# Fitting a helical minibinder to the loops of thiamine-phosphate synthase

This site on Finegoldia thiamine-phosphate synthase asks a binder to cover hydrophobic side chains while accommodating the charges and backbone polar groups around them. Much of it is loop, and our 94-residue binder meets it mainly with helices 2 and 3. All structures and binding effects here are computed, and none has been tested experimentally.

Target: MNKEFNLGLNLVTNKQTLKGRDLSETIEIALKNGADSVRLREKNMDTRSIMREAFRIKEITQSMGKLLIVNDRVDIAKACDVDGVHLGQKDMPIKYAREILGEDKIIGISCHTLEQALEAQEAGADYIGVGAIFPTFTGDDFVRVTIDTLKEISENIHIPITAIGGINKNNIRMIFDCNVDSVSLTSAVFSTGDVAASTQELKQKFDMILSR

Starting binder: SDEELKEEYRKEIKELYNKYAGKEGEDGNKDAAKEMKDKGYNKYMELLEELDLEIDEEREDKFFKLAKEVVKNPDDLDTRETLKEIYEILMNID

This is the structural model for those sequences.
């Protein structure tokens, strides 16, 4: 079953990259300036804090007709009634997340190999995230995915793909040939001195990928 | 010329290394390693664009291995060795 939705220029949160700025205010600026969707990913927040942010961000994304996806936490995605959840290879299997969330919610899966991508598609994932494409000194425990592997996955997968990991204005051109549907960004938007301008530039470059 | 662009790039990387290898590069200062990597990697990407070159997968693999060590052992980071490794990876453009 194929759902219609737009990940596009996908914001993945990391409060550490905000340098003291408010999360929901920064997200609103980025969404007004070309970002298409949000994945709330805060590995160091407690459950109540994640839920407060989810409600604040949901109000913004709903007002703009844009998606909010919650990272890892199926229970939070359900309780806050967001648009979906994004799961890693060690998180709840898709089958059980689907039973909890129902058929209308979006479930995305992180994949690092063609085999994992094919398994995710067969299991009923609505999209896959493929990364980490470029190196980053922030975050934790990541697996490298080469550009050649990303291209191979894109040639064999029929559900939407978001490319993630170290993507910024200086390297996004290097995945132009990979036929991805979305790029997922954190510090390229949130660590800049001018979120509006940075998002606009990244959106322009991303649109060049789609028109190829 | 291509060689002039490469020499300017090398100068910029040397300046970054010298900046962060001083007092800012004291052991345990993972921010210095991150700052040098971020700025140096961006200059490397700019050089590739100016020269119309593809990414070097072996160099990227070296960066990923280093990044994995940095994120795995942040409290035990040997900042000076990490800065030196970043420098060596960035300087090896031929």
């Amino acid at each position: 079953m194929n759902k219609e939705f737009n990940l596009g220029l996908n914001l993945v949160t990391n409060k550490q990259t905000l340098k003291g700025r408010d999360l929901s205010e920064t997200i609103e600026i980025a969404l007004k300036n070309g970002a298409d969707s949000v994945r709330l990913r805060e590995k160091n927040m407690d459950t109540r804090s994640i839920m407060r942010e989810a409600f604040r961000i949901k109000e913004i994304t709903q007002s703009m007709g844009k998606l909010l996806i919650v990272n890892d936490r199926v229970d939070i995605a359900k309780a806050c009634d967001v648009d979906g959840v994004h799961l890693g290879q060690k998180d709840m299997p898709i089958k059980y997340a689907r039973e909890i969330l129902g058929e209308d919610k979006i479930i995305g899966i992180s994949c690092h190999t063609l085999e994992q991508a094919l398994e995710a598609q067969e299991a009923g994932a609505d999209y896959i995230g493929v990364g980490a494409i470029f190196p980053t000194f922030t975050g934790d425990d990541f697996v490298r995915v080469t550009i050649d592997t990303l291209k191979e996955i894109s040639e064999n997968i029929h559900i939407p793909i978001t490319a993630i990991g170290g993507i910024n204005k200086n390297n996004i051109r290097m995945i132009f040939d990979c036929n991805v549907d979305s790029v997922s960004l954190t510090s390229a938007v949130f660590s800049t001195g001018d979120v509006a301008a940075s998002t606009q530039e990244l959106k322009q470059k991303f649109d060049m990928i789609l028109s190829r | 010329s291509d060689e002039e662009l490469k020499e300017e790039y090398r100068k910029e990387i040397k300046e970054l290394y010298n900046k962060y290898a001083g007092k800012e590069g004291e052991d345990g200062n993972k921010d210095a390693a991150k700052e040098m990597k971020d700025k140096g990697y961006n200059k490397y990407m700019e050089l590739l664009e100016e020269l119309d070159l593809e990414i070097d997968e072996e160099r990227e693999d070296k960066f990923f291995k280093l990044a994995k060590e940095v994120v795995k052992n942040p409290d035990d980071l040997d900042t000076r060795e990490t800065l030196k490794e970043i420098y060596e990876i960035l300087m090896n453009i031929d």

Every change is in the binder, and residues numbered above 94 belong to the target. Each mutant is built on the baseline, the best design so far, and compared with it.

## L48->E/D61->M/V71->I

Binder L48 rests on target M174, D61 forms a salt bridge with R144, and V71 touches F137 and D140. With all three changed, predicted affinity falls sharply, and no reliable pose emerges. Placing a carboxylate against methionine and removing a salt bridge are both plausible costs, but we cannot separate them.

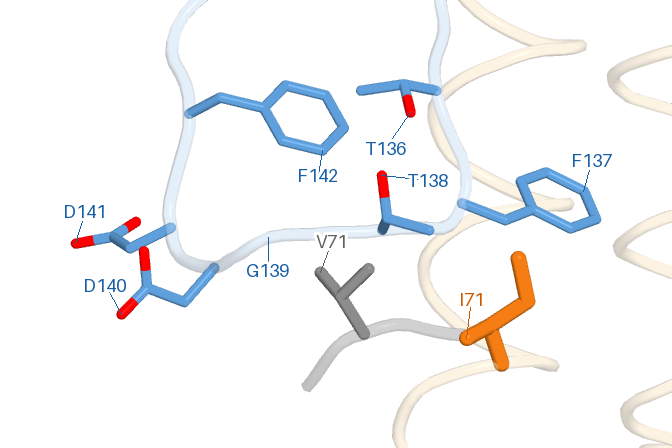
V71->I overlaid on the earlier pose near target residues T136 to F142, with the old side chain gray, the new one orange and the target blue. These views use one predicted model apiece and draw its polar contacts as dashes; the text goes by what most predictions agree on, which may be fewer bonds.

## K34->H/E60->K

K34 lies against target F137, while E60 grazes F134, P135 and R144. Modelled affinity after these changes is greatly reduced, and the binder's placement becomes uncertain. Lysine at 60 may repel R144, though the histidine could also be responsible.

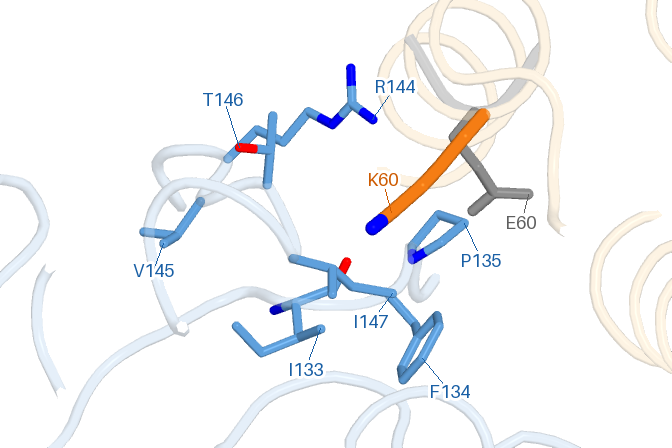
E60->K overlaid on the earlier pose near target F134, P135 and R144.

## K34->I

Here K34, on target F137, changes alone. The predicted outcome is an improvement, and this becomes the baseline. I34 touches T138 instead, while binder A67 loses contact with F142. A branched hydrocarbon may suit the threonine methyl group, although the contacts do not clearly explain the gain.

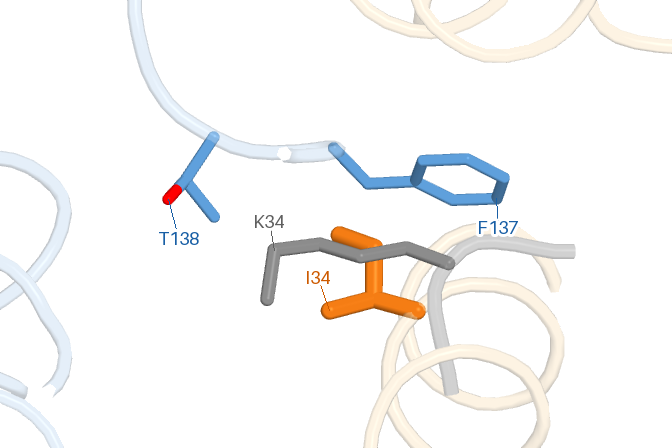
K34->I beside target F137 and T138.

## D61->V/A67->I

On helix 3, D61 pairs with target R144 and A67 sits against F137. Replacing both is predicted to strongly disfavor complex formation, leaving no trustworthy pose. Valine cannot make the salt bridge, and isoleucine may crowd F137.

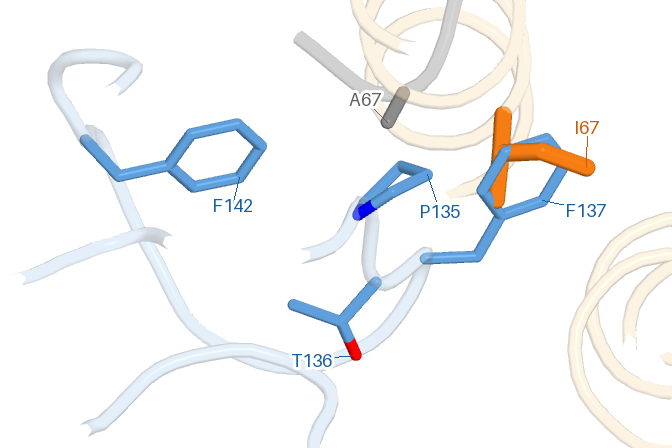
A67->I overlaid on the earlier pose near target P135, F137 and F142.

## E49->D/E60->W/A67->Y

E49 forms a salt bridge with target R173, E60 brushes P135 and R144, and A67 contacts F137. Our model estimates much diminished binding and cannot settle on a pose. The two large rings may not fit, or the shorter acid may fall short of R173.

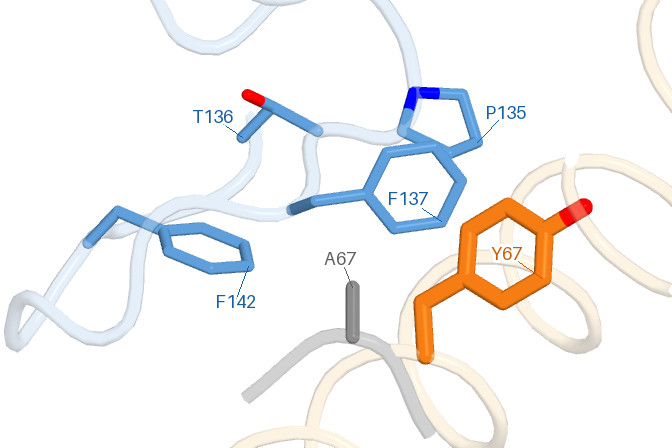
A67->Y near target P135, F137 and F142.

## Y41->F/K68->Y

Y41 leans on target P135, and K68 on F142. The mutant is a far weaker predicted binder than the baseline, with no dependable pose. Losing the hydroxyl at 41 or exchanging a flexible lysine for a ring at 68 could matter, but the cause is unresolved.

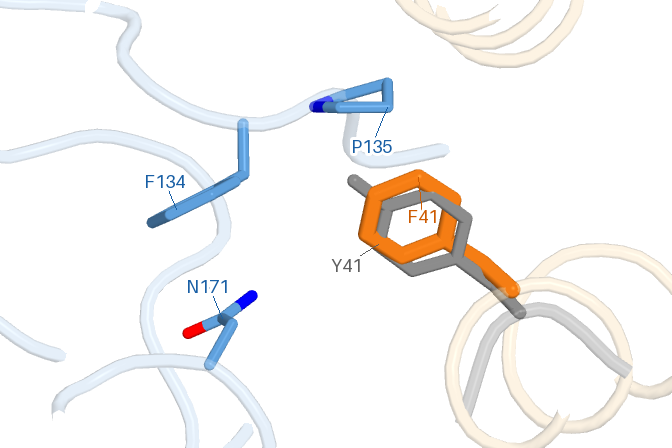
Y41->F overlaid on the earlier pose near target F134, P135 and N171.

## A33->Y

Consider A33, on helix 2, which scarcely reaches target F137. Tyrosine leaves predicted affinity about the same, so the baseline stays. Y33 does pack against F137, and binder K68 gains a hydrogen bond to the F142 backbone. Perhaps F137 is already covered well enough that another neighbor adds little.

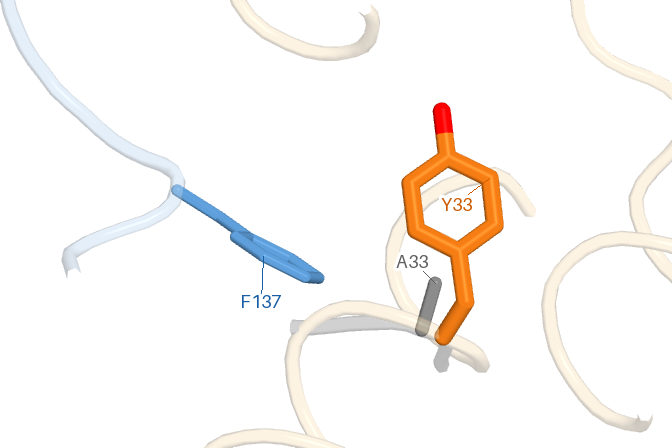
A33->Y beside target F137.

## E60->M

E60 only skims target P135 and R144. Computed affinity with methionine is reduced. M60 packs against F134, P135 and R144, and K68 bonds to the F142 backbone, but binder E46 loses its hydrogen bond to N170 and L66 leaves F137. An acid near R144 may be worth more than extra packing, which would also fit the losses in mutants carrying lysine or tryptophan here.

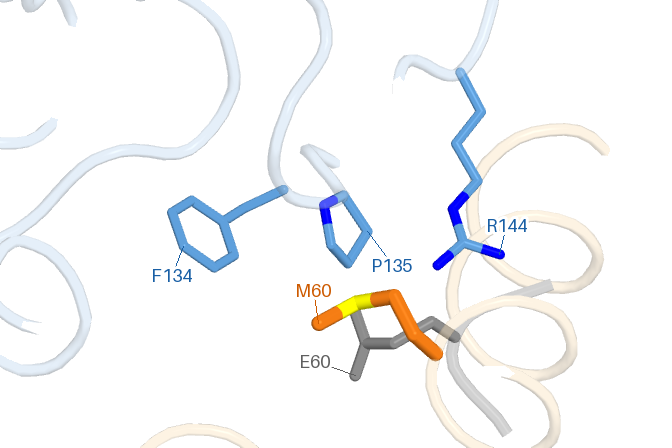
E60->M beside target F134, P135 and R144.

## I34->K/K37->F

I34 touches target T138, while K37 lies on F137 and hydrogen-bonds to the P135 backbone. The modelled result is better engagement, giving a new baseline.

K34 returns to F137, and F37 trades the hydrogen bond for packing on both P135 and F137. Elsewhere, E60 settles against R144 and K68 bonds to the F142 backbone, while the E46–N170, F63–P135 and L66–F137 contacts disappear. Because position 34 has reverted, F37 is the only difference from the start and earns the credit over that design. Its ring probably complements the proline and phenylalanine better than lysine does.

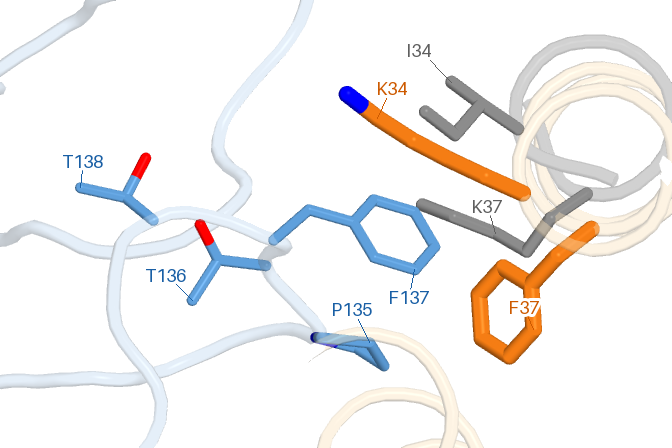
K37->F and I34->K beside target P135, T136, F137 and T138.

## E57->I

E57 holds target R144 through a salt bridge and a hydrogen bond from its own backbone. It also touches T146 and sits near the like-charged D148. Isoleucine is predicted to disfavor complex formation. I57 makes only glancing contact with R144 and D148, so losing the grip on arginine apparently outweighs any relief from repulsion.

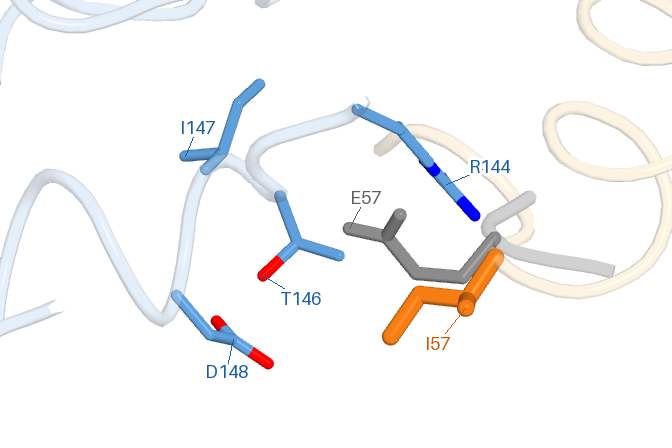
E57->I beside target R144, T146 and D148.

## L48->V/E54->K/V70->L

L48 covers target M174, and its backbone hydrogen-bonds to R173. Loop residue E54 has no stable partner, and V70 touches F137. Our model estimates essentially unchanged binding, and the baseline stands. V48 keeps M174 without the hydrogen bond, L70 keeps F137, and K54 remains free. Binder F63 regains P135 as E60 slips from R144. Conservative hydrophobic exchanges seem tolerated, though effects could cancel.

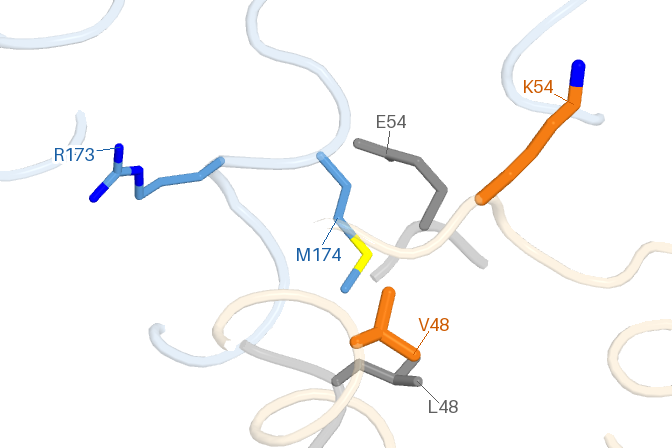
L48->V and E54->K with target R173 and M174.

## K34->L/F63->R

K34 rests against target F137, and F63 is at the fringe of P135. This mutant is a much weaker predicted binder, with no well-defined pose. Since isoleucine helped at 34 earlier, I suspect the arginine, which replaces a helix 3 aromatic with a charge, but neither change is isolated.

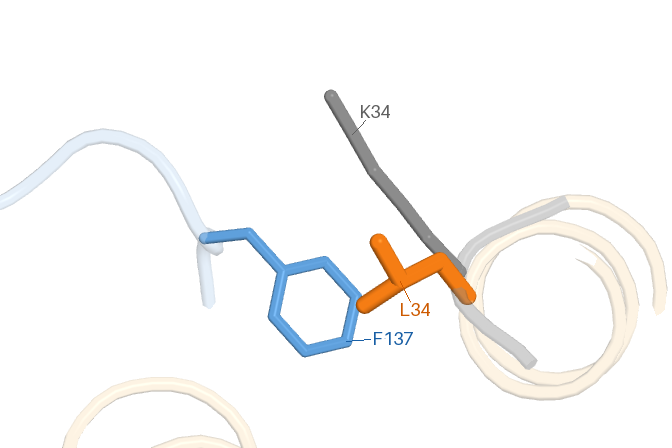
K34->L beside target F137.

## D38->K/M45->Y

Consider D38, which has no lasting target contact, and M45, which lies across F134, N170, N171 and M174 in the modelled interfaces. Predicted affinity is neither appreciably raised nor lowered, and neither change is kept. K38 reaches F137, Y45 covers that same patch, and binder I55 and E57 pick up I147. These added contacts bring no evident benefit.

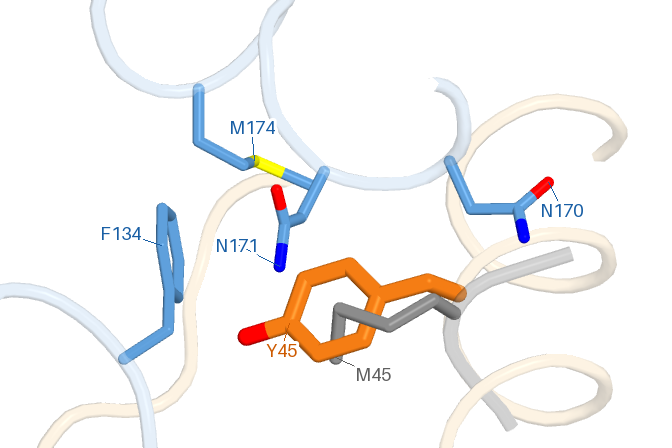
M45->Y beside target F134, N170, N171 and M174.

## E49->R/D61->F

Both acids face target arginines: E49 touches R173, and D61 pairs with R144. Expected affinity after replacing them is reduced. R49 still contacts R173, now bringing like charges together, and F61 hardly reaches R144. Poorer charge complementarity is the likely cause, at either position or both.

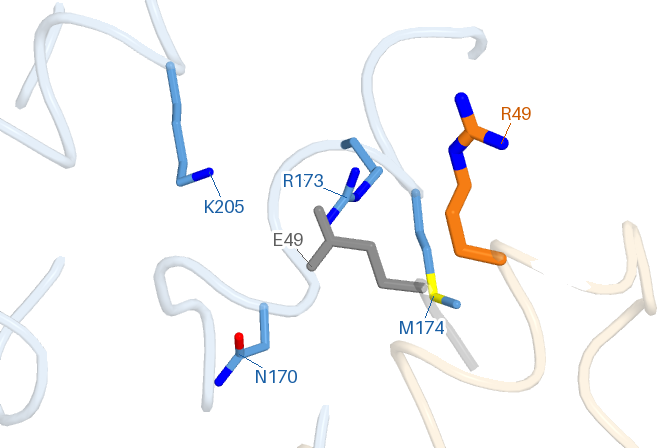
E49->R near target N170, R173, M174 and K205.

## E7->K/E57->D/V70->L

E7, on helix 1, makes no consistent target contact. E57 grips R144 and touches T146, while V70 meets F137. The predicted outcome is an improvement, and all three changes enter the baseline.

D57 retains the salt bridge and backbone hydrogen bond to R144, stays near D148 and lets go of T146. L70 remains on F137, K7 finds no partner, and binder E46 recovers its bond to N170. The shorter acid may seat helix 3 better, but no single change can claim the gain.

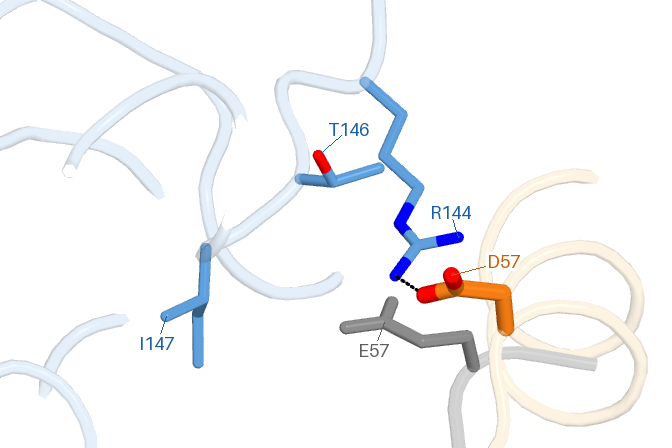
E57->D beside target R144, T146 and I147.

## M45->Y/V71->M

M45 spans target F134, N170, N171 and M174, while V71 touches F137 and D140. The pair is predicted to disfavor complex formation. Y45 keeps the same neighbors, and M71 keeps F137 but exchanges D140 for G139 and F142. Binder I55 gains I147, and E46 loses N170. Y45 appeared earlier in a neutral mutant, so the longer M71 is suspect, although the background differs.

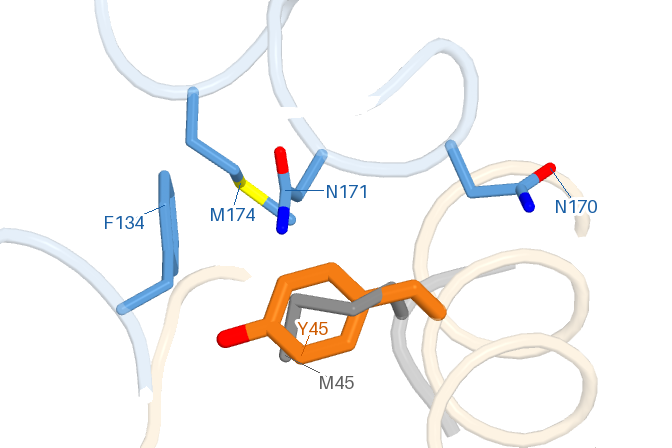
M45->Y beside target F134, N170, N171 and M174.

## F64->I

F64 nestles among target A132, I133, F134, P135, F142 and R144. Our model estimates greatly diminished binding with isoleucine. I64 keeps the other neighbors but no longer reaches A132 or I133. Hydrophobicity alone seems insufficient, and this hollow probably needs the ring's length and flat face.

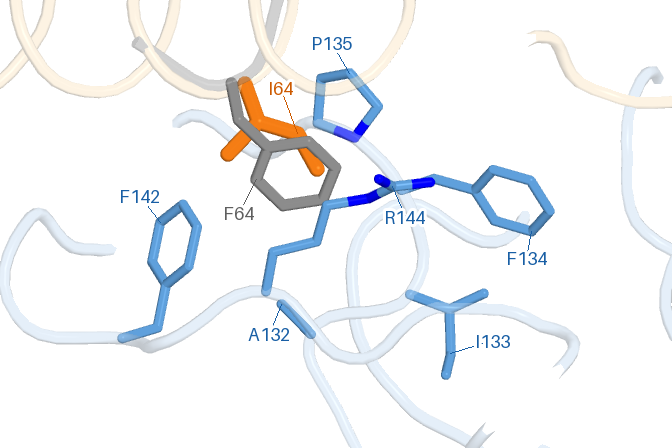
F64->I among target A132, I133, F134, P135, F142 and R144.

## What this target wants

The best design carries E7->K/K37->F/E57->D/V70->L. It has a confidently modelled interface and is predicted to bind far better than the start.

Final binder: SDEELKKEYRKEIKELYNKYAGKEGEDGNKDAAKEMFDKGYNKYMELLEELDLEIDDEREDKFFKLAKELVKNPDDLDTRETLKEIYEILMNID

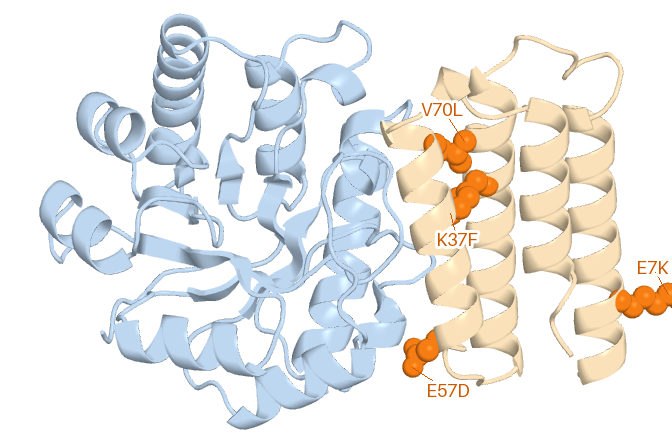
The final complex, with the target pale blue, the binder pale orange and side chains that differ from the start as orange spheres.

The predictions favor aromatic rings against the target's hydrophobic loop: binder F64 reaching A132 and I133, and F37 covering P135 and F137. Y41 also rests on P135, while K34, A67, L70 and V71 surround F137. At the other end, hydrophobic M45, L48 and I55 cover M174.

Around this core, they favor acids facing the target's arginines, with binder 57, 60 and 61 near R144 and 49 near R173. Binder N42, E46 and K68 supply hydrogen bonds to N168, N170 and the F142 backbone, respectively.

The clearest things to avoid are shrinking F64 and making 57 or 60 hydrophobic. Removing the acid at 61 or enlarging A67 also looks risky, though those changes were only tried in combination. On this surface, matching shape and charge appears to count for more than adding contacts.